# Designing a minibinder against a Wohlfahrtiimonas tail fiber assembly protein

Target, the tail fiber assembly protein from Wohlfahrtiimonas: MIIYVNKADMRSYSYTPDVVWETIAVEVPNGFVGGAKTYDLSTNTWVDDPAIPLPTKEELKAYEKEQMLHDLQVKHHELQTTMNMHLLLDEQIEAAEIARQLKSVKLQIKTLQYENPYEVSYGFY

Starting minibinder: MSEARRRRLEAQLAELEEIIELFDSVPEERRPEHLEEGQQAMARMLGRPPALVAEILDAMDADEIFKNGAEIARAKAELVRRELAQG

This is the structural model for those sequences.
């Protein structure tokens, strides 16, 4: 039987030619069932879509590190906001306490970034 | 409000406006070059106690001093303006 494959994705198809897509006609066995396949013009075959790869150990470590950096950057922003409020209100004992926490968070951010200097830093400024 | 208090508030406002102008005058890319100047302006704004002020400033980089300093100075100036307007 003939089906009409959408040239834009090489995946969608119609049993009739009267679709709005630009199509290519492809012969398939009777009872052909699509899904999770792409038509390869170079081999004239249907190729199973690649399985979604499991992340490597390195990719998992990078993801976890990115989450840690994000959490620290959120904390950094919260501490800055709190310290500025205390400074506005002339609450300098309280501001100094926040300043000590802010230094600790900044050190943790620098430590993580130094271990992987090629990663992008989020919202640090 | 007493005349002495009015004069103190007006002097405070004038100083805050000078500090705002200093922070705004330095382009973002030049802030590290002006770190000490920004720290001293911030110390003028925060006042006493000097040990706590020094600890607070030590926790801030040049961008934070200029950006957050300007935000704080503007907010303090607005509070002084409101008090002066109340008479």
């Amino acid at each position: 039987m003939i089906i009409y494959v959408n040239k834009a994705d090489m995946r969608s198809y119609s049993y009739t030619p009267d679709v709005v897509w630009e199509t290519i006609a492809v012969e398939v066995p009777n009872g052909f069932v699509g899904g999770a396949k792409t038509y390869d013009l170079s081999t004239n075959t249907w190729v199973d879509d690649p399985a979604i790869p499991l992340p490597t150990k390195e990719e998992l470590k990078a993801y976890e590190k990115e989450q840690m950096l994000h959490d620290l950057q959120v904390k950094h922003h919260e501490l800055q906001t709190t310290m500025n409020m205390h400074l506005l209100l002339d609450e300098q004992i309280e501001a100094a306490e926040i300043a000590r926490q802010l230094k600790s968070v900044k050190l943790q951010i620098k430590t993580l970034q130094y271990e992987n200097p090629y990663e992008v830093s989020y919202g640090f400024y | 409000m007493s005349e002495a208090r009015r004069r103190r508030l007006e002097a405070q406002l004038a100083e805050l406006e000078e500090i705002i102008e200093l922070f705004d005058s330095v382009p973002e890319e030049r802030r590290p070059e002006h770190l000490e100047e920004g720290q001293q302006a911030m110390a003028r704004m925060l006042g006493r106690p000097p040990a706590l002020v020094a600890e607070i400033l030590d926790a801030m980089d040049a961008d934070e001093i200029f950006k957050n300093g300007a935000e704080i100075a503007r907010a303090k100036a607005e509070l002084v303006r409101r008090e002066l307007a109340q008479g």

All structures and binding effects described here are computed, and none has been measured.

## Helix 3 and its neighbours

Problem: The starting binder is the baseline. What happens with L to F at position 46 (helix 2), D to F at position 58 (helix 3) and D to R at position 63 (helix 4)?

Solution: Computed binding goes down sharply. F46 keeps the leucine's contacts with target L87 and Q92, and position 63 stays clear of the target. Uncharged F58, however, loses the salt bridge to target K103, and binder R48 loses its hydrogen bond to the backbone of target Q92. Both losses may contribute.

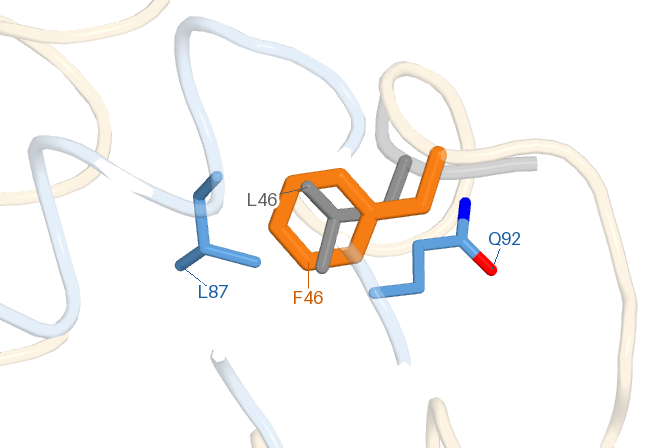
L to F at position 46 beside target L87 and Q92, with the old side chain gray, the new one orange and the target's residues blue. In every panel, a dashed line is a polar contact in that particular model; only those that persist from model to model count as bonds in the text.

Problem: What follows from M to K at position 42 (helix 2), E to I at position 64 and K to E at position 76 (both helix 4)?

Solution: The mutant is far less likely to bind, by the model, and has no reliable placement. In the baseline, M42 grazes target L87, E64 bonds with target H76, Q80 and K106, and K76 forms a salt bridge with target D90. Isoleucine cannot make those polar bonds, and E76 would plausibly repel D90.

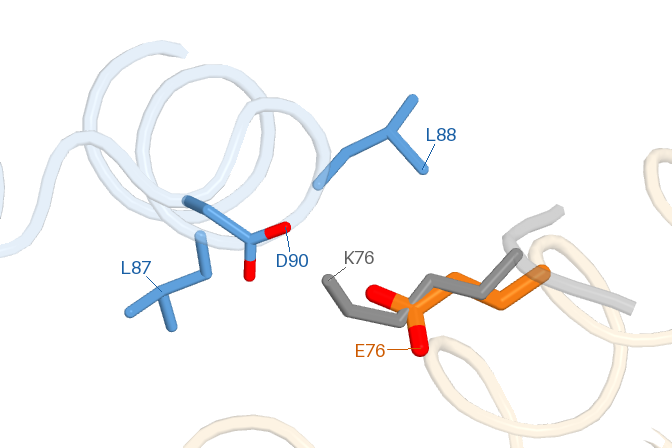
K to E at position 76, overlaid on the baseline pose near target L87, L88 and D90.

Problem: How does helix 3 take L to I at position 52, E to K at position 55 and A to R at position 59?

Solution: The modelled interaction gets much weaker, and the pose is uncertain. L52 originally rests against target Q92 and I93, E55 pairs with target R100, and A59 sits against target A99 and K103. Two new positive charges facing an already positive surface are a likely problem.

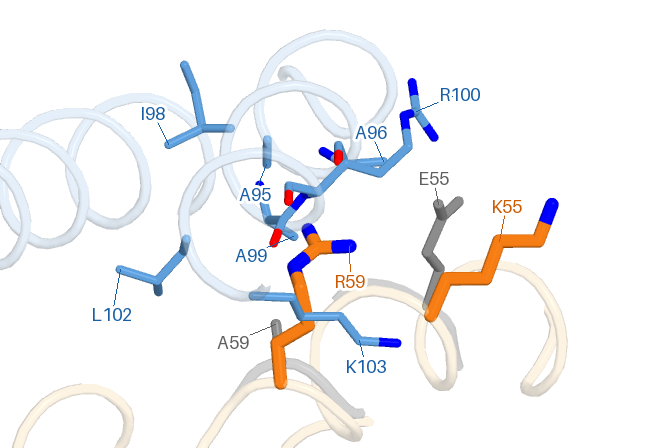
A to R at position 59 and E to K at position 55, overlaid on the baseline pose near target A99, R100 and K103.

Problem: What about D to V at position 58, with M to E at position 60 and D to S at position 61 in the following loop?

Solution: This mutant is predicted to bind more weakly. The binder shifts, and V58 trades its salt bridge for packing against target M83, A99, L102 and K103. E60 leaves target M83 to pair with target K110, while S61 makes no lasting contact. Binder L46, R48 and L52 all lose hold of target Q92, so the new contacts apparently fail to repay the old.

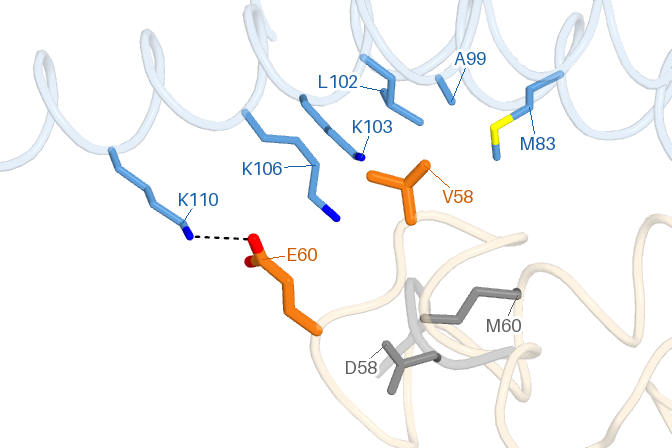
D to V at position 58 and M to E at position 60, with the baseline overlaid on the new pose near target M83, K103 and K110.

## Facing target N84 and L87

Problem: What comes of I to M at position 56 (helix 3), D to Q at position 61 and N to D at position 68 (helix 4)?

Solution: Computed binding goes far down, with no dependable pose. Baseline I56 nestles among target L87, Q92, A95 and A96, D61 skims target K106, and N68 lies against target N84. The longer methionine may fit poorly, but the other mutations could also be responsible.

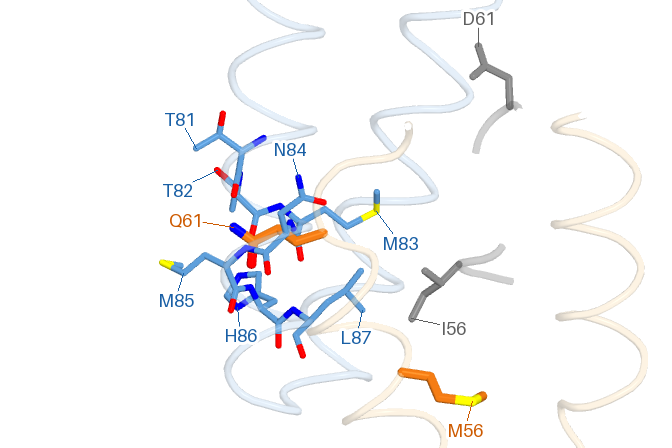
I to M at position 56 and D to Q at position 61, overlaid on the baseline pose with target M83, N84 and L87.

Problem: And if I to M at position 56 comes with D to A at position 63 and I to Y at position 72 (helix 4)?

Solution: The modelled interaction again gets much weaker, and the binder's placement is unclear. D63 has no lasting target contact, whereas I72 lies against target N84 and L87. A bulky tyrosine might crowd that spot, and M56 remains a suspect.

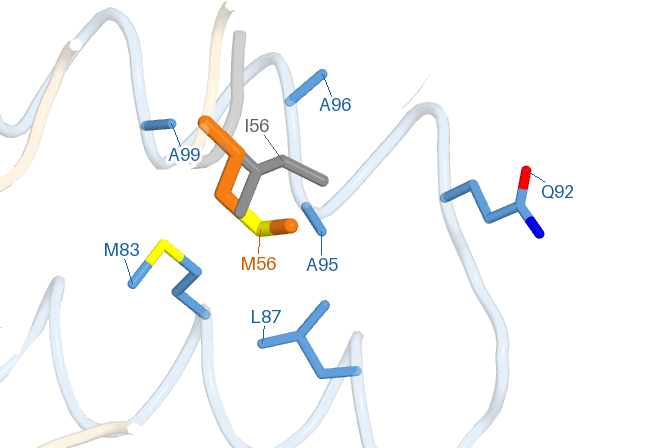
I to M at position 56 among target M83, L87, Q92, A95 and A96.

Problem: What is the effect of L to T at position 52, I to K at position 72 and L to F at position 79 (helix 4)?

Solution: By the model, binding becomes much less likely, and no clear pose emerges. Threonine offers target Q92 and I93 less nonpolar surface, lysine would bring a charge against target L87, and phenylalanine adds bulk where L79 brushes target L88. Any of these could disrupt the packing.

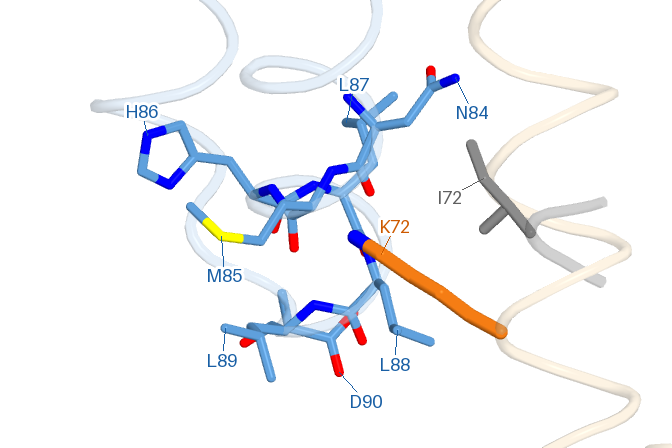
I to K at position 72, overlaid on the baseline pose near target N84, L87 and L88.

## Facing target Q92, A96 and R100

Problem: How does the binder fare with Q to R at position 12 (helix 1), R to M at position 48 (a loop) and E to V at position 55?

Solution: It is predicted to bind more tightly, and all three mutations enter the baseline. Position 12 stays away from the target. M48 lies against target Q92, replacing a hydrogen bond to its backbone. V55 gives up the salt bridge to target R100 but still touches that residue and adds target A96. Binder L46 loses its bond to target Q92, and binder L52 loses target Q92 and I93. Valine may suit the nonpolar surface of an alanine and an arginine's stem, though no mutation is tested alone.

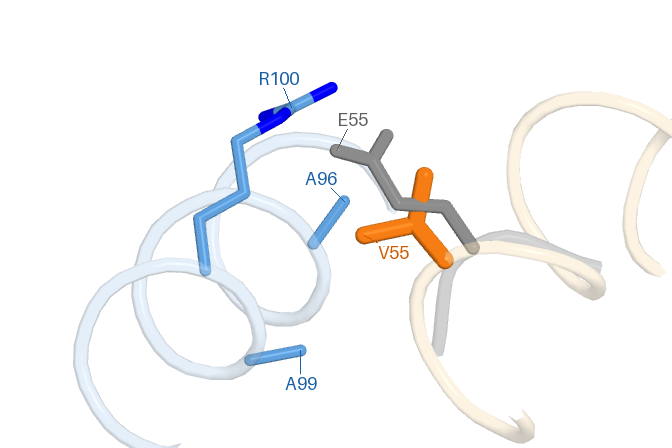
E to V at position 55 beside target A96, A99 and R100.

Problem: What do M to R at position 48, I to V at position 56 and I to V at position 72 do?

Solution: Computed binding stays about level, so the baseline stands. R48 only grazes target Q92, which binder L46, P49 and L52 now engage. V56 keeps target L87 and A95 but loses A96, and V72 keeps target N84 and L87. Slightly smaller branched side chains seem tolerable at both sites.

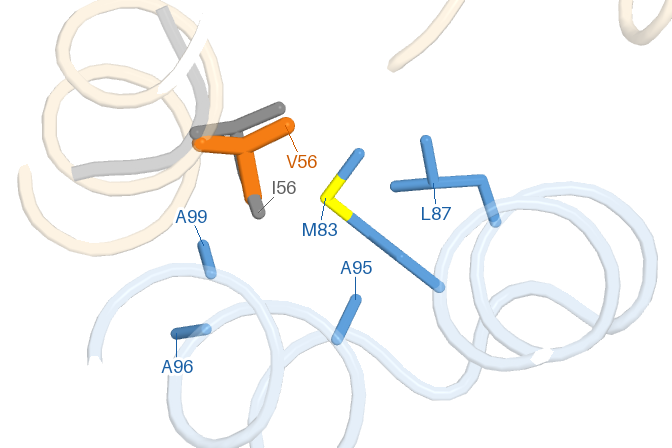
I to V at position 56 near target L87, A95 and A96.

Problem: Where do L to A at position 46, V to E at position 55 and R to K at position 74 (helix 4) lead?

Solution: The modelled interaction gets far weaker. A46 no longer reaches target L87, and position 74 remains out of contact. E55 restores the salt bridge to target R100 but loses A96, while binder L52 picks up target Q92, I93 and A96. Those gains do not rescue the mutant, perhaps because covering L87 matters more.

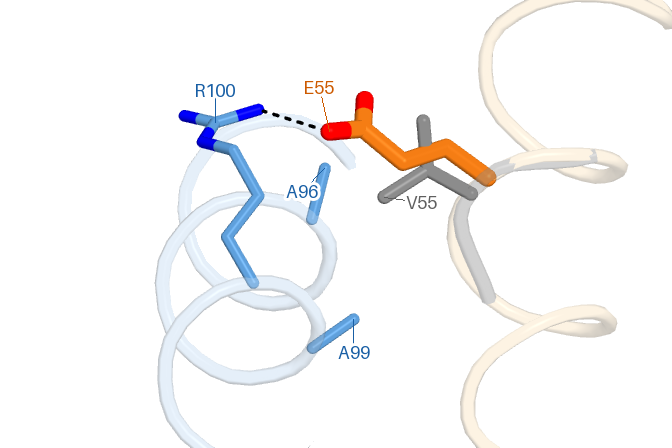
V to E at position 55 beside target A96, A99 and R100.

## Around target D90, K103 and K106

Problem: What results from L to Y at position 46, A to L at position 59 and E to A at position 64?

Solution: The mutant is predicted to bind much more weakly, and its pose is unreliable. Baseline L46 covers target L87, and A59 touches target A99 while its backbone bonds to target K106. Larger side chains may not fit there, and A64 cannot replace glutamate's bonds to target H76, Q80 and K106.

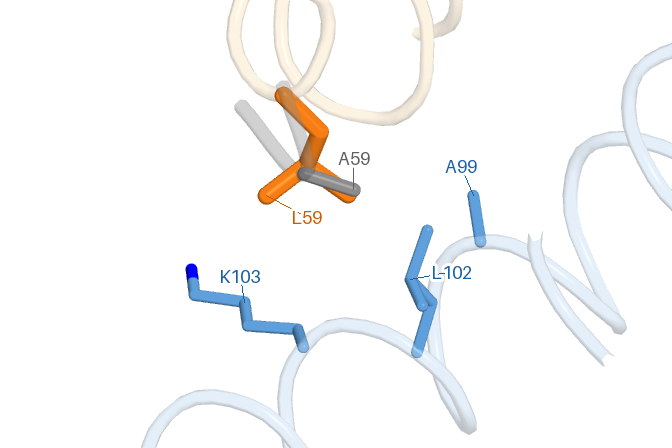
A to L at position 59 near target A99, L102 and K103.

Problem: What about D to M at position 58, D to E at position 61 and K to Q at position 76?

Solution: Computed binding goes down steeply. E61 skims target K106 as before, but M58 loses the salt bridge to target K103. Q76 loses lysine's whole network: the salt bridge to target D90, hydrogen bonds to the backbone of target L87 and L88, and packing against L88. Some nonpolar contacts also slip, despite gains at target Q92 and I93. The missing charges are the likeliest cause.

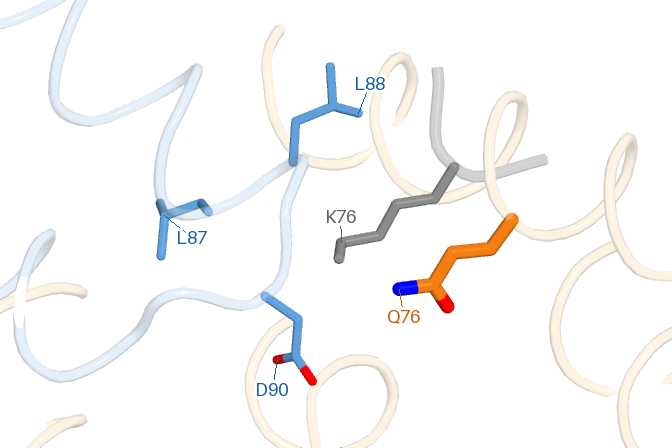
K to Q at position 76 beside target L87, L88 and D90.

Problem: How does the binder respond to M to Q at position 48, N to D at position 68 and K to A at position 76?

Solution: It is much less likely to bind, by the model, which cannot place it reliably. Q48 is more polar than the methionine against target Q92, and D68 would put a charge against target N84. Alanine can make none of K76's polar bonds around target D90, a plausible large cost.

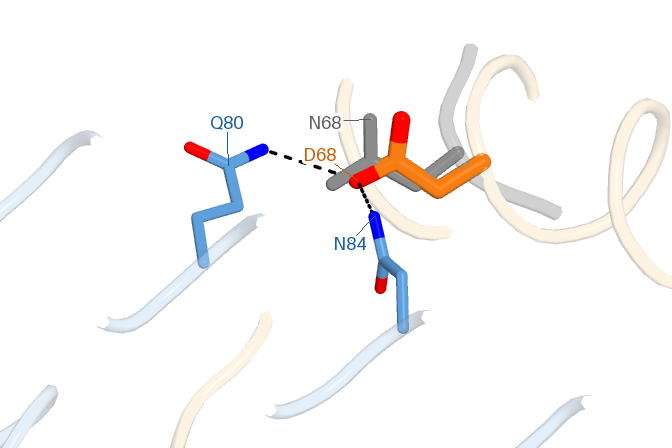
N to D at position 68 near target Q80 and N84.

Problem: What happens with G to T at position 47 (a loop), M to S at position 60 and E to V at position 64?

Solution: The modelled interaction gets a great deal weaker, leaving the pose in doubt. G47 only brushes target Q92, but threonine could strain the loop. Serine is probably too small to cover target M83, and valine removes the charge that pairs with target K106.

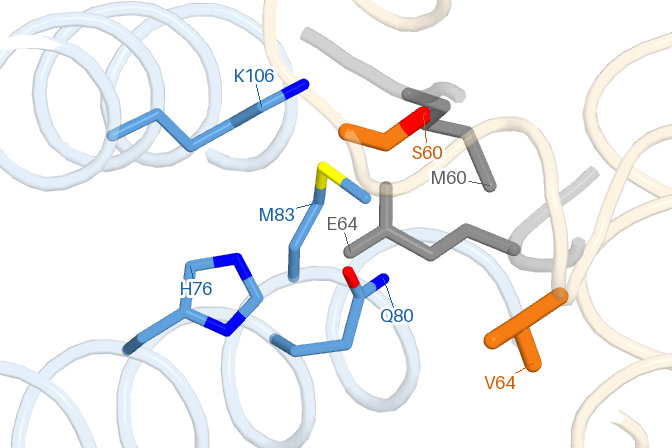
M to S at position 60 and E to V at position 64 near target H76, Q80, M83 and K106.

## The target surface from Q80 to K106

Problem: What if M to R at position 48 and I to V at position 56 accompany A to G at position 75 (helix 4)?

Solution: The mutant is predicted to bind about as tightly as the baseline, which stays. R48 again loosens its contact with target Q92 as neighbouring binder residues move in, and V56 holds target L87 and A95. G75 only just reaches target L88, suggesting that alanine's methyl group is dispensable in this combination.

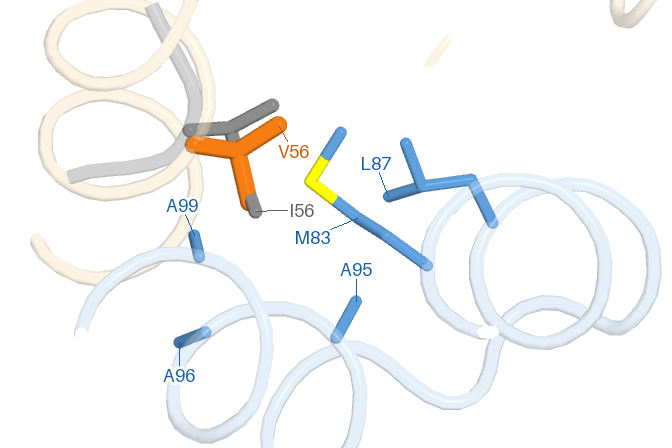
I to V at position 56 among target M83, L87, A95 and A96.

Problem: How does helix 4 handle E to I at position 64, N to S at position 68 and L to S at position 79?

Solution: Computed binding goes down a long way. S68 forms a hydrogen bond with target N84, and S79 loses a faint contact with target L88. I64 rests against target Q80 but gives up the bonds to target H76, Q80 and K106. Packing seems a poor substitute for that polar network.

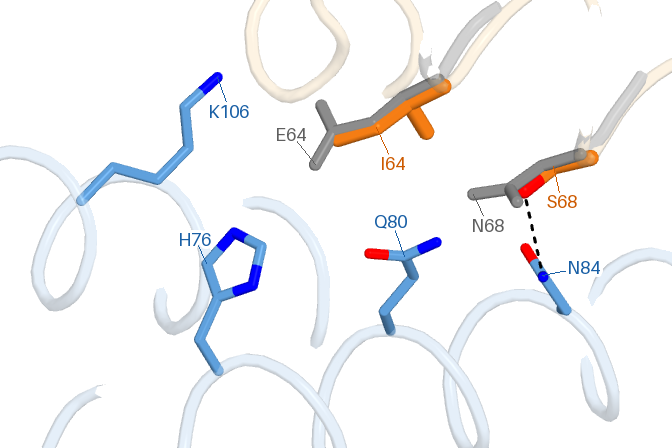
E to I at position 64 and N to S at position 68 near target H76, Q80, N84 and K106.

Problem: What follows from L to Y at position 46, D to V at position 58 and A to I at position 59?

Solution: Binding is far less likely, by the model, and no trustworthy pose appears. Tyrosine adds bulk against target L87, valine cannot pair with target K103, and isoleucine may crowd target A99. Their separate effects are unknown.

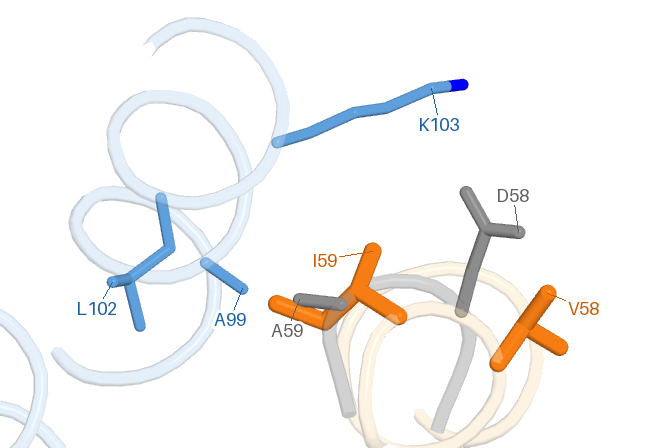
A to I at position 59 and D to V at position 58 near target A99, L102 and K103.

Problem: What comes of Q to R at position 40 (helix 2), I to V at position 56 and M to L at position 60?

Solution: The modelled interaction gets stronger, and this mutant becomes the baseline. Position 40 stays clear of the target. V56 keeps target L87 but loses A95 and A96, L60 takes over methionine's contact with target M83, and binder L52 regains target Q92. The less flexible leucine may suit M83, but the contacts do not clearly explain the gain.

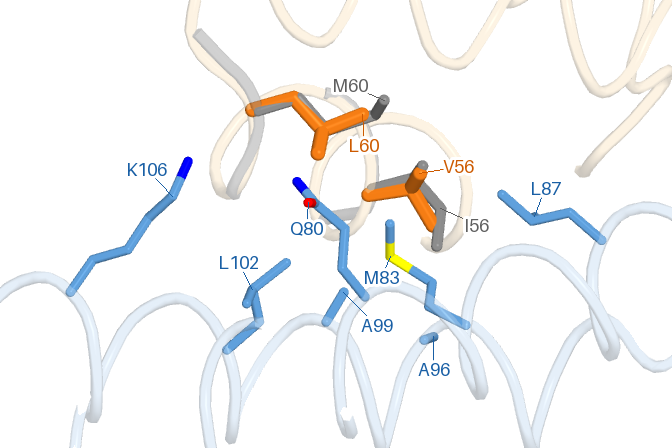
I to V at position 56 and M to L at position 60 near target M83, L87 and A96.

Problem: What is the effect of P to E at position 32 (helix 2), D to T at position 61 and R to E at position 82 (helix 4)?

Solution: Computed binding hardly moves, and the baseline is kept. Positions 32 and 82 make no lasting target contact, and T61 skims target K106 just as aspartate does. These sites appear to contribute little.

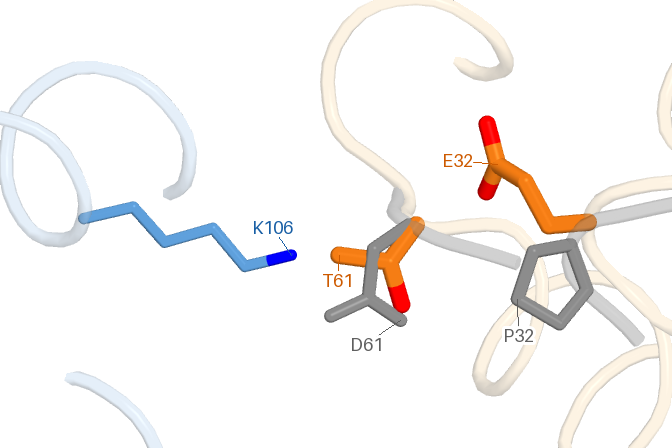
D to T at position 61 and P to E at position 32, shown with target K106.

## What this target wants from a binder

The best design carries R12, R40, M48, V55, V56 and L60. It has a confidently modelled interface and is predicted to bind more tightly than the start.

Final sequence: MSEARRRRLEARLAELEEIIELFDSVPEERRPEHLEEGQRAMARMLGMPPALVAVVLDALDADEIFKNGAEIARAKAELVRRELAQG

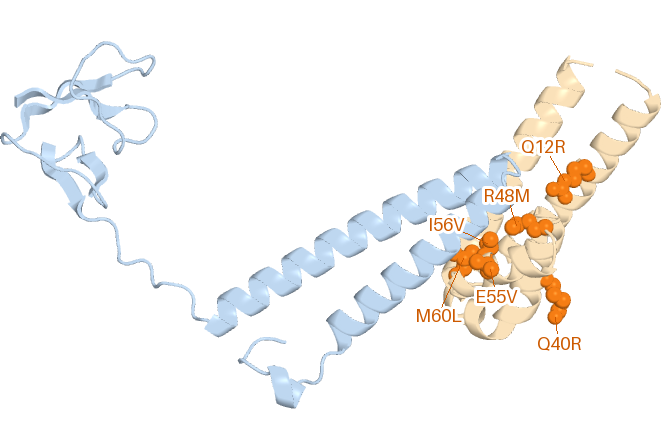
The whole final complex, with the target pale blue, the binder pale orange and side chains that differ from the start as orange spheres.

The predictions favor modest, nonpolar side chains across the target's helical face. Binder L46, V56 and I72 surround target L87, and binder L60 covers target M83. Binder M48 and L52 meet target Q92, V55 meets target A96 and R100, and A75 and L79 meet target L88. Position 59 seems best kept small against target A99, and N68 supplies a neutral amide against target N84.

They also favor three charged anchors on the binder: D58 for target K103, E64 for target K106 and Q80, and K76 for target D90 and the nearby backbone. Every mutant that replaces one is predicted to bind more weakly, whereas the salt bridge from position 55 appears expendable.

Since the mutations always come in groups, these preferences are inferences. They argue against removing the anchors, placing aromatics at position 46 or 72, lengthening position 56, enlarging position 59, or putting polar side chains at position 60.